# Mutating a minibinder against a Parcubacteria glutamyl-tRNA amidotransferase

The target was a Parcubacteria group protein annotated as a glutamyl-tRNA amidotransferase, possibly just one domain of it. The site was a mostly helical surface with a short loop, mixing charged and nonpolar side chains.

Target sequence: MSNLEQKINEDLKQAMRDKNEMKLSVLRMLNSTIKNKMISLRSSEEVIFTDEQVMEIIASEVKKRQDAATTYIAGNREDLAKKENEESAILQTYLPQQLSDEELEQAIRQIVSANEGLDFGKLMGLAMAELKGKADGKRVGEMVKKVLVK

Starting binder, 93 residues: DEIERFRRAMLLAAEERERYRNLAARVYSDIEELAARMSESGSASSPSSSEKEELEALLEEYNYLLDEVEFLEREFNVLEAKANIARQRRAAQ

All structures and binding outcomes here were predictions, with no laboratory measurements behind them. Each mutant was built from and compared with the incumbent, the best design up to that point. Mutations always refer to the binder, which met the target through its second helix.

## E70→D + V78→S

E70 hydrogen-bonded to target S25 and sat near the like-charged target E87, while V78 rested against target Y72. The modelled interaction was essentially unchanged, and the starting design stayed. Both shorter side chains only grazed their partners, S25 and Y72, so neither original contact seemed essential.

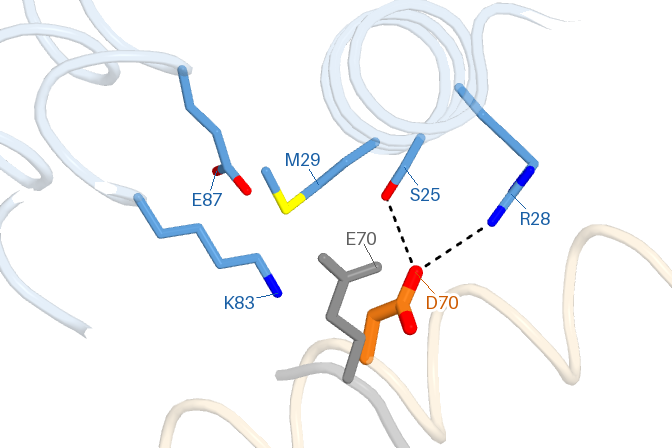
E70→D near target S25 and E87, with the old side chain gray, the new one orange and target residues blue. Throughout, dashed lines are the polar contacts of just the one model drawn; a bond that most other predictions lack is treated as absent in the text.

## F71→H + A81→V

F71 had no lasting target contact, and A81 lay against target T71 and Y72. This mutant was a better predicted binder and became the incumbent. H71 settled against target M29, V81 kept alanine's partners, and binder E70 gained a salt bridge to target K83, though binder E80 lost one to target R77. Valine may have filled its space more fully, but either mutation could have supplied the gain.

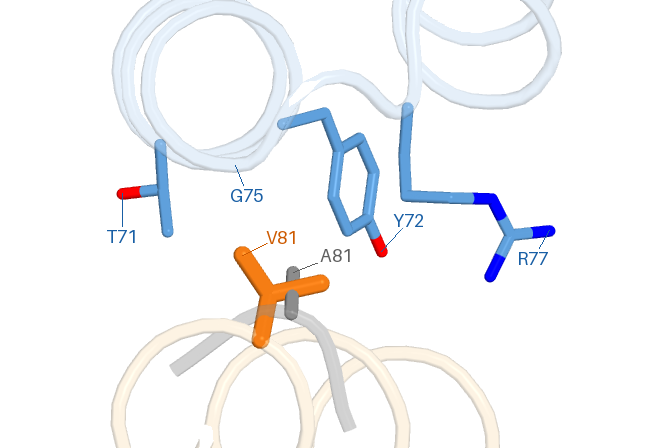
A81→V beside target T71 and Y72.

## D67→Q

D67 touched target M29 and S32. With glutamine the modelled interaction got stronger, and the mutation was carried forward. Q67 kept the M29 contact and hydrogen-bonded to target T33. Removing a charge from beside a nonpolar methionine plausibly helped.

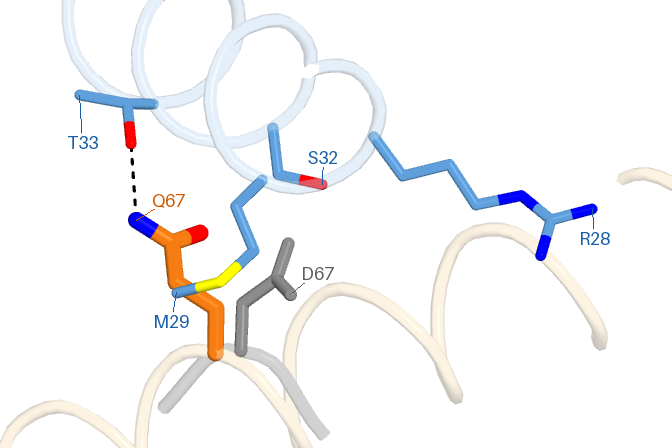
D67→Q among target M29, S32 and T33.

## N63→D + Q67→F + I85→K

N63 skimmed target R28, Q67 met target M29 and T33, and I85 covered target A74 and G75. The result was a much poorer predicted binder. D63 formed no salt bridge with R28, F67 lost the hydrogen bond, and K85 retained only G75. Bulk at 67 or charge on the small nonpolar patch by 85 may have hurt, but the effects could not be separated.

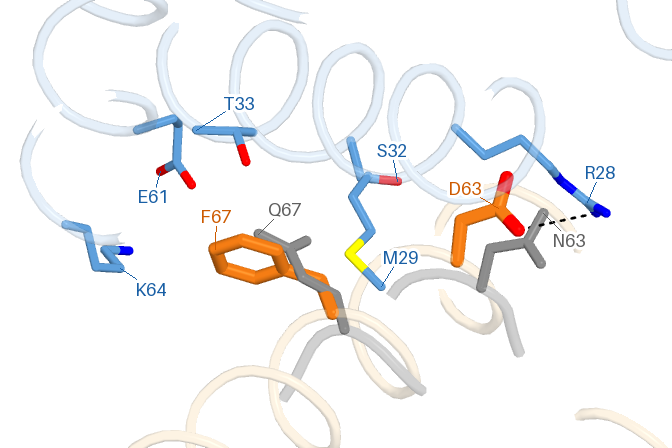
Q67→F and N63→D near target R28, M29, S32 and T33.

## E53→K

E53 made no persistent contact with the target. Reversing its charge left predicted binding about level, and the incumbent stood. K53 found no partner either, as expected outside the interface.

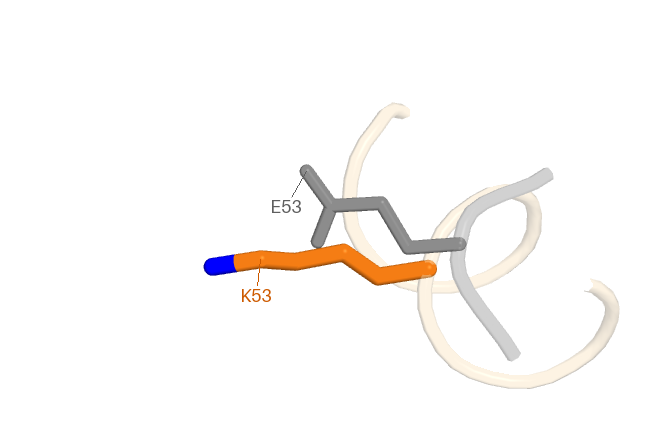
E53→K, with no target residue close enough to draw.

## R74→K

R74 formed salt bridges with target E84 and E87 and lay against target R65, A68 and E84, despite sharing R65's charge. The modelled interaction got weaker. K74 kept both salt bridges but traded that packing for a contact with target M29. Charge alone was apparently not enough, and arginine's broad, flat guanidinium group probably fitted better.

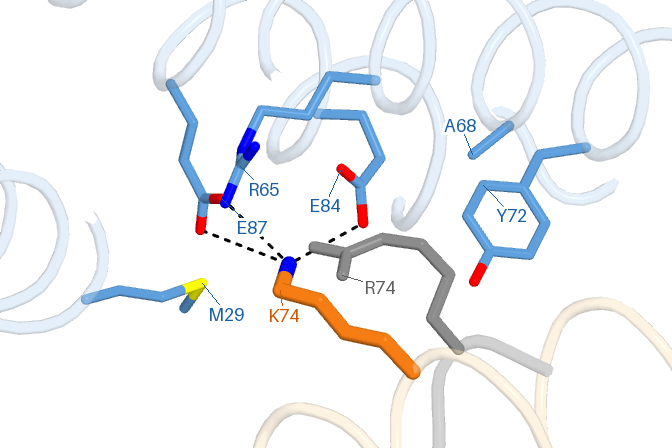
R74→K among target R65, A68, E84 and E87.

## E70→L + R74→K + N77→D

E70 paired with target K83, R74 bridged target E84 and E87, and N77 leaned on target Y72 and L80. This combination was a poorer predicted binder. L70 had no steady partner, K74 kept the bridges with less packing, and D77 hardly reached Y72. Lysine had already been costly alone, so the other two mutations need not have been to blame.

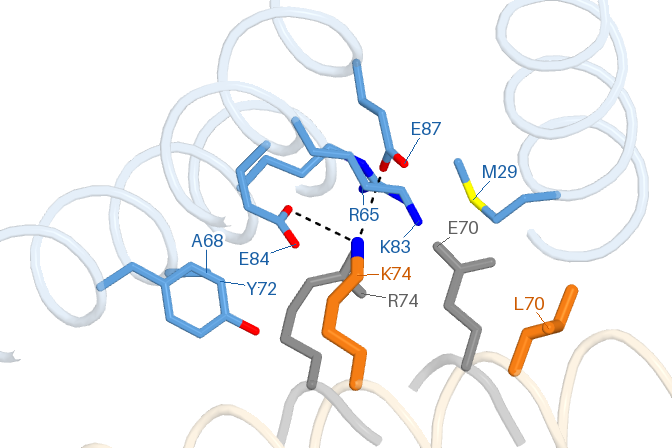
R74→K and E70→L near target R65, K83, E84 and E87.

## E60→K + Q67→S + E70→F

E60 and E70 made salt bridges to target K35 and K83, and Q67 hydrogen-bonded to target T33. The mutant was a comparable predicted binder and did not displace the incumbent. K60 faced K35's like charge, S67 brushed target S32, and F70 lay on target M29. The three lost polar contacts were probably worth little, unless the new packing offset them.

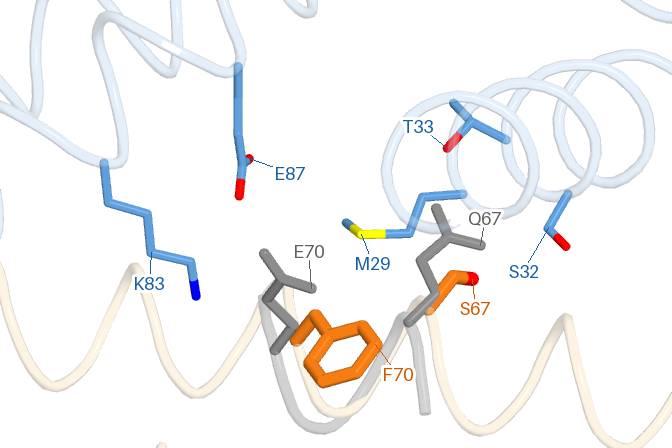
Q67→S and E70→F near target M29, S32, T33 and K83.

## N77→D + I85→V

N77 contacted target Y72 and L80, and I85 sat over target A74 and G75. Here the modelled interaction weakened. D77 held only Y72, and V85 scarcely reached its patch. Lost nonpolar contact was a likely cause, though an added negative charge near the target's glutamates could also have counted.

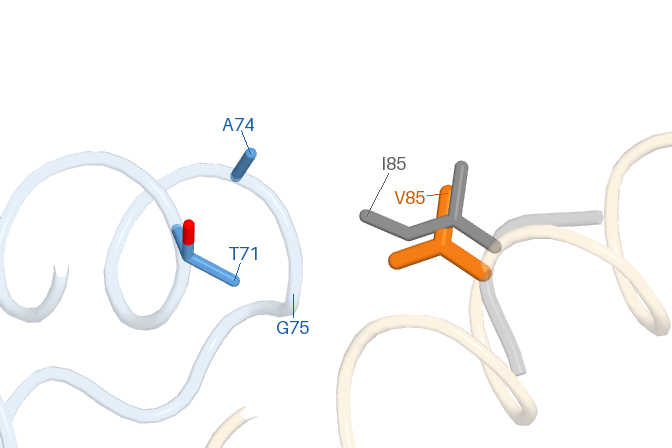
I85→V beside target T71, A74 and G75.

## V81→E + I85→E

V81 nestled against target T71 and Y72, and I85 against target A74 and G75. Two glutamates made a poorer predicted binder. It docked differently, with neither new residue holding a contact. Burying carboxylates on this uncharged surface would mean shedding water with little in return, which may explain the shift.

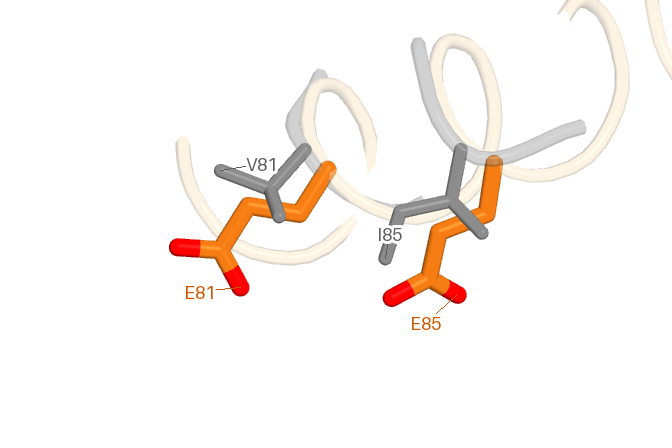
V81→E and I85→E in overlaid models, with no target residue close enough to draw.

## V81→L

V81 fitted against target T71 and Y72. With leucine, the modelled interaction got far weaker. No reliable docking arrangement emerged, so there were no new contacts to read. Since alanine and valine had both been accommodated, the likely problem was leucine's longer reach in a tight space.

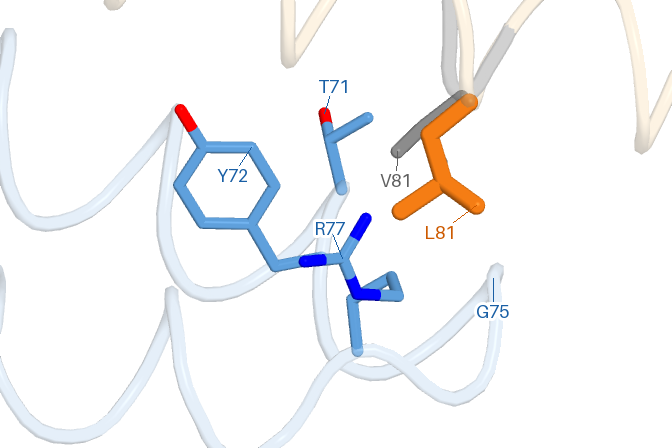
V81→L overlaid on the incumbent's pose, beside target T71 and Y72.

## E60→L + E70→P

E60 and E70 were paired with target K35 and K83. Predicted binding hardly moved, and the incumbent remained. L60 grazed K35, and P70 rested on target M29. Both salt bridges again looked dispensable, although the contacts did not explain why a helix-disrupting proline was tolerated.

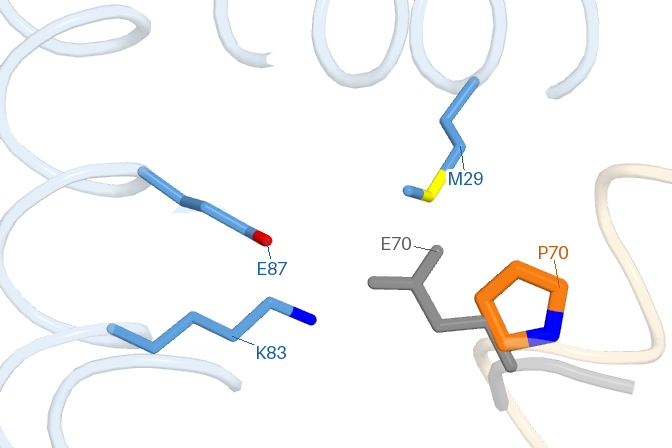
E70→P near target M29, K83 and E87.

## R74→Y + V78→I + I85→V

R74 bridged target E84 and E87, V78 touched target A68 and Y72, and I85 lay on target A74 and G75. This was a far poorer predicted binder. The model could not place it with confidence. Losing arginine's salt bridges was the obvious suspect, but extra bulk at 78 and shorter reach at 85 may have contributed.

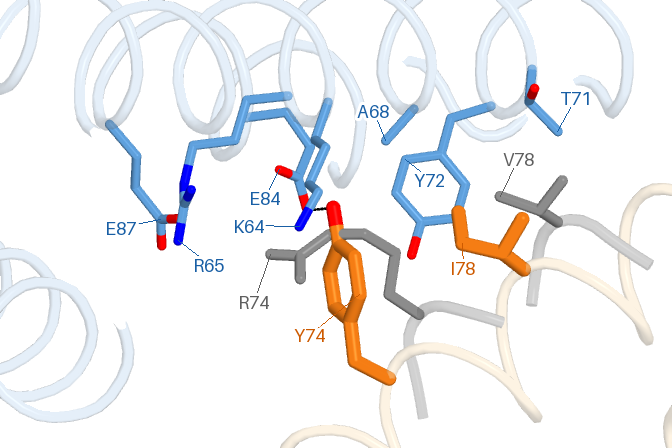
R74→Y and V78→I near target A68, Y72, E84 and E87.

## Q67→G + E70→G + Q88→R

Q67 contacted target M29 and T33, E70 paired with target K83, and Q88 had no regular partner. The modelled interaction got much stronger, making this mutant the incumbent.

The new residues themselves touched little: both glycines skimmed target M29, and R88 brushed target G75 and N76. Elsewhere, binder N63 gained a hydrogen bond to target R28 and binder Y64 packed against target S32, while binder E60 lost its salt bridge. Glycine usually destabilizes a helix, but removing two side chains may have let this one seat more closely. None of the three mutations was tested alone.

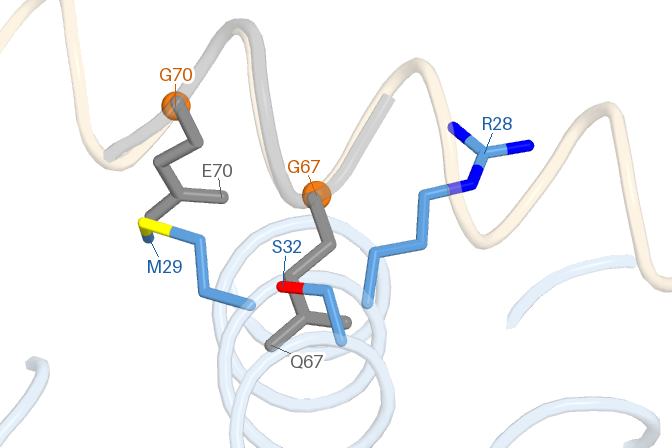
Q67→G and E70→G in overlaid models, near target R28, M29 and S32.

## E60→H + V78→N + I85→S

E60 by now only grazed target K35, while V78 lay on target A68 and Y72, and I85 on target A74 and G75. The mutant was a much poorer predicted binder. Its pose changed, and none of the new residues kept a contact. Position 60 had been forgiving, so making two nonpolar contact residues polar at once was the likelier cause.

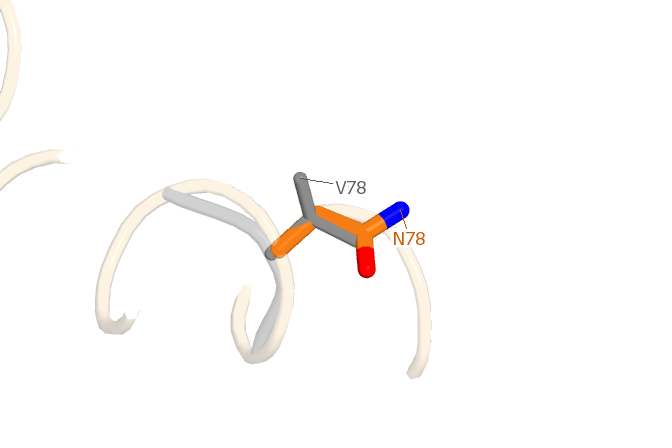
V78→N in overlaid models, with no target residue close enough to draw.

## L66→F + H71→F + I85→Y

L66 leaned on target R28, and I85 on target A74 and G75. H71 packed against target M29 and hydrogen-bonded to its backbone and to target S32 and T33. The three aromatic replacements made the modelled interaction weaker. F66 and F71 kept the packing, but H71's hydrogen bonds vanished, Y85 found no partner, and binder E68 let go of S32. Phenylalanine's inability to replace histidine's ring nitrogens probably explained part of the loss.

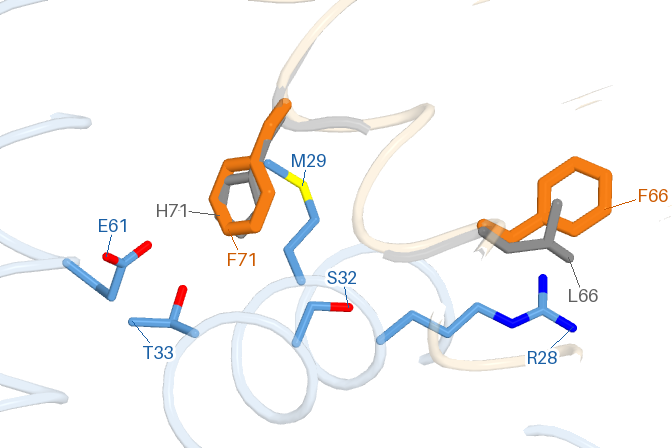
H71→F and L66→F near target R28, M29, S32 and T33.

## L66→A + R74→E

L66 rested on target R28, and R74 bridged target E84 and E87. The pair gave a far poorer predicted binder. No trustworthy pose was found. A glutamate facing two target glutamates would be repelled, which probably mattered most, though trimming L66 could have added to the damage.

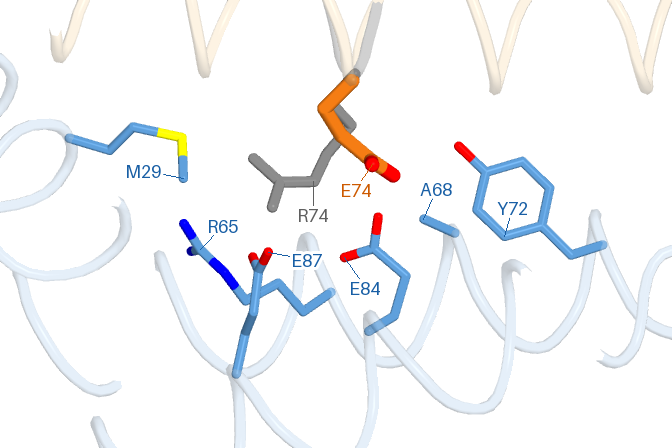
R74→E overlaid on the incumbent's pose, near target R65, E84 and E87.

## E60→D + E68→V

E60 just reached target K35, and E68 hydrogen-bonded to target S32 and N36. The modelled interaction stayed about the same, so the incumbent was kept. D60 still grazed K35, and V68 only brushed S32. The lost bonds may have been redundant, since binder H71 and Y64 had bonded to the same residues in the incumbent.

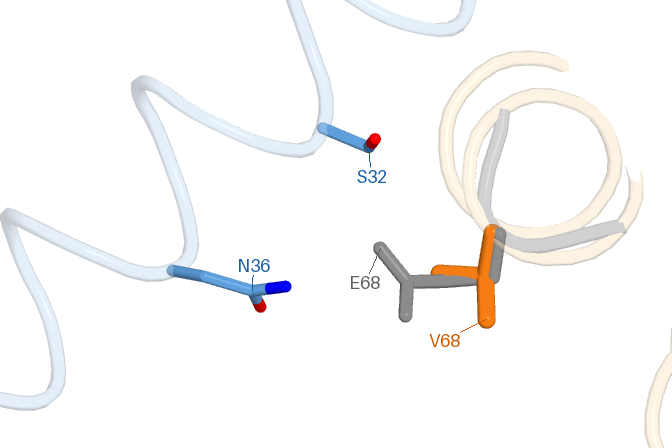
E68→V beside target S32 and N36.

## What this target wants from a binder

The best design carried F71→H + A81→V + D67→G + E70→G + Q88→R, with position 67 passing through glutamine. It was a far better predicted binder than the start, with a confidently modelled interface.

Final binder: DEIERFRRAMLLAAEERERYRNLAARVYSDIEELAARMSESGSASSPSSSEKEELEALLEEYNYLLGEVGHLEREFNVLEVKANIARRRRAAQ

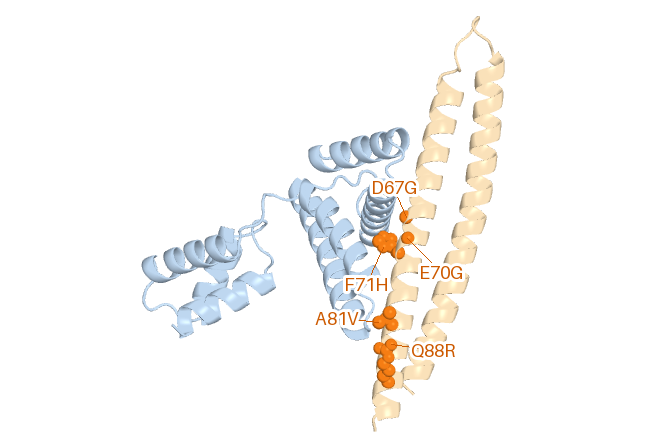
The final complex, with the target pale blue, the binder pale orange and side chains that differ from the start as orange spheres.

The predictions favored arginine at binder position 74, facing target E84 and E87, and compact valine at 81, against target T71 and Y72. These had the clearest support, because even lysine at 74 or leucine at 81 lowered predicted binding on its own.

Evidence from combined mutations favored isoleucine at 85 over target A74 and G75, with N77 and V78 around target Y72. Further along the helix, it favored histidine at 71 for hydrogen bonds around target M29, S32 and T33, and glycines at 67 and 70. These plausibly left room for binder N63, Y64 and L66 to engage the target from R28 to N36.

Positions 53, 60 and 68 tolerated the changes tried, and the salt bridges to target K35 and K83 appeared optional. The predictions argued against removing or reversing the charge at 74, adding length or charge at 81, and putting shorter, polar or aromatic side chains at 85.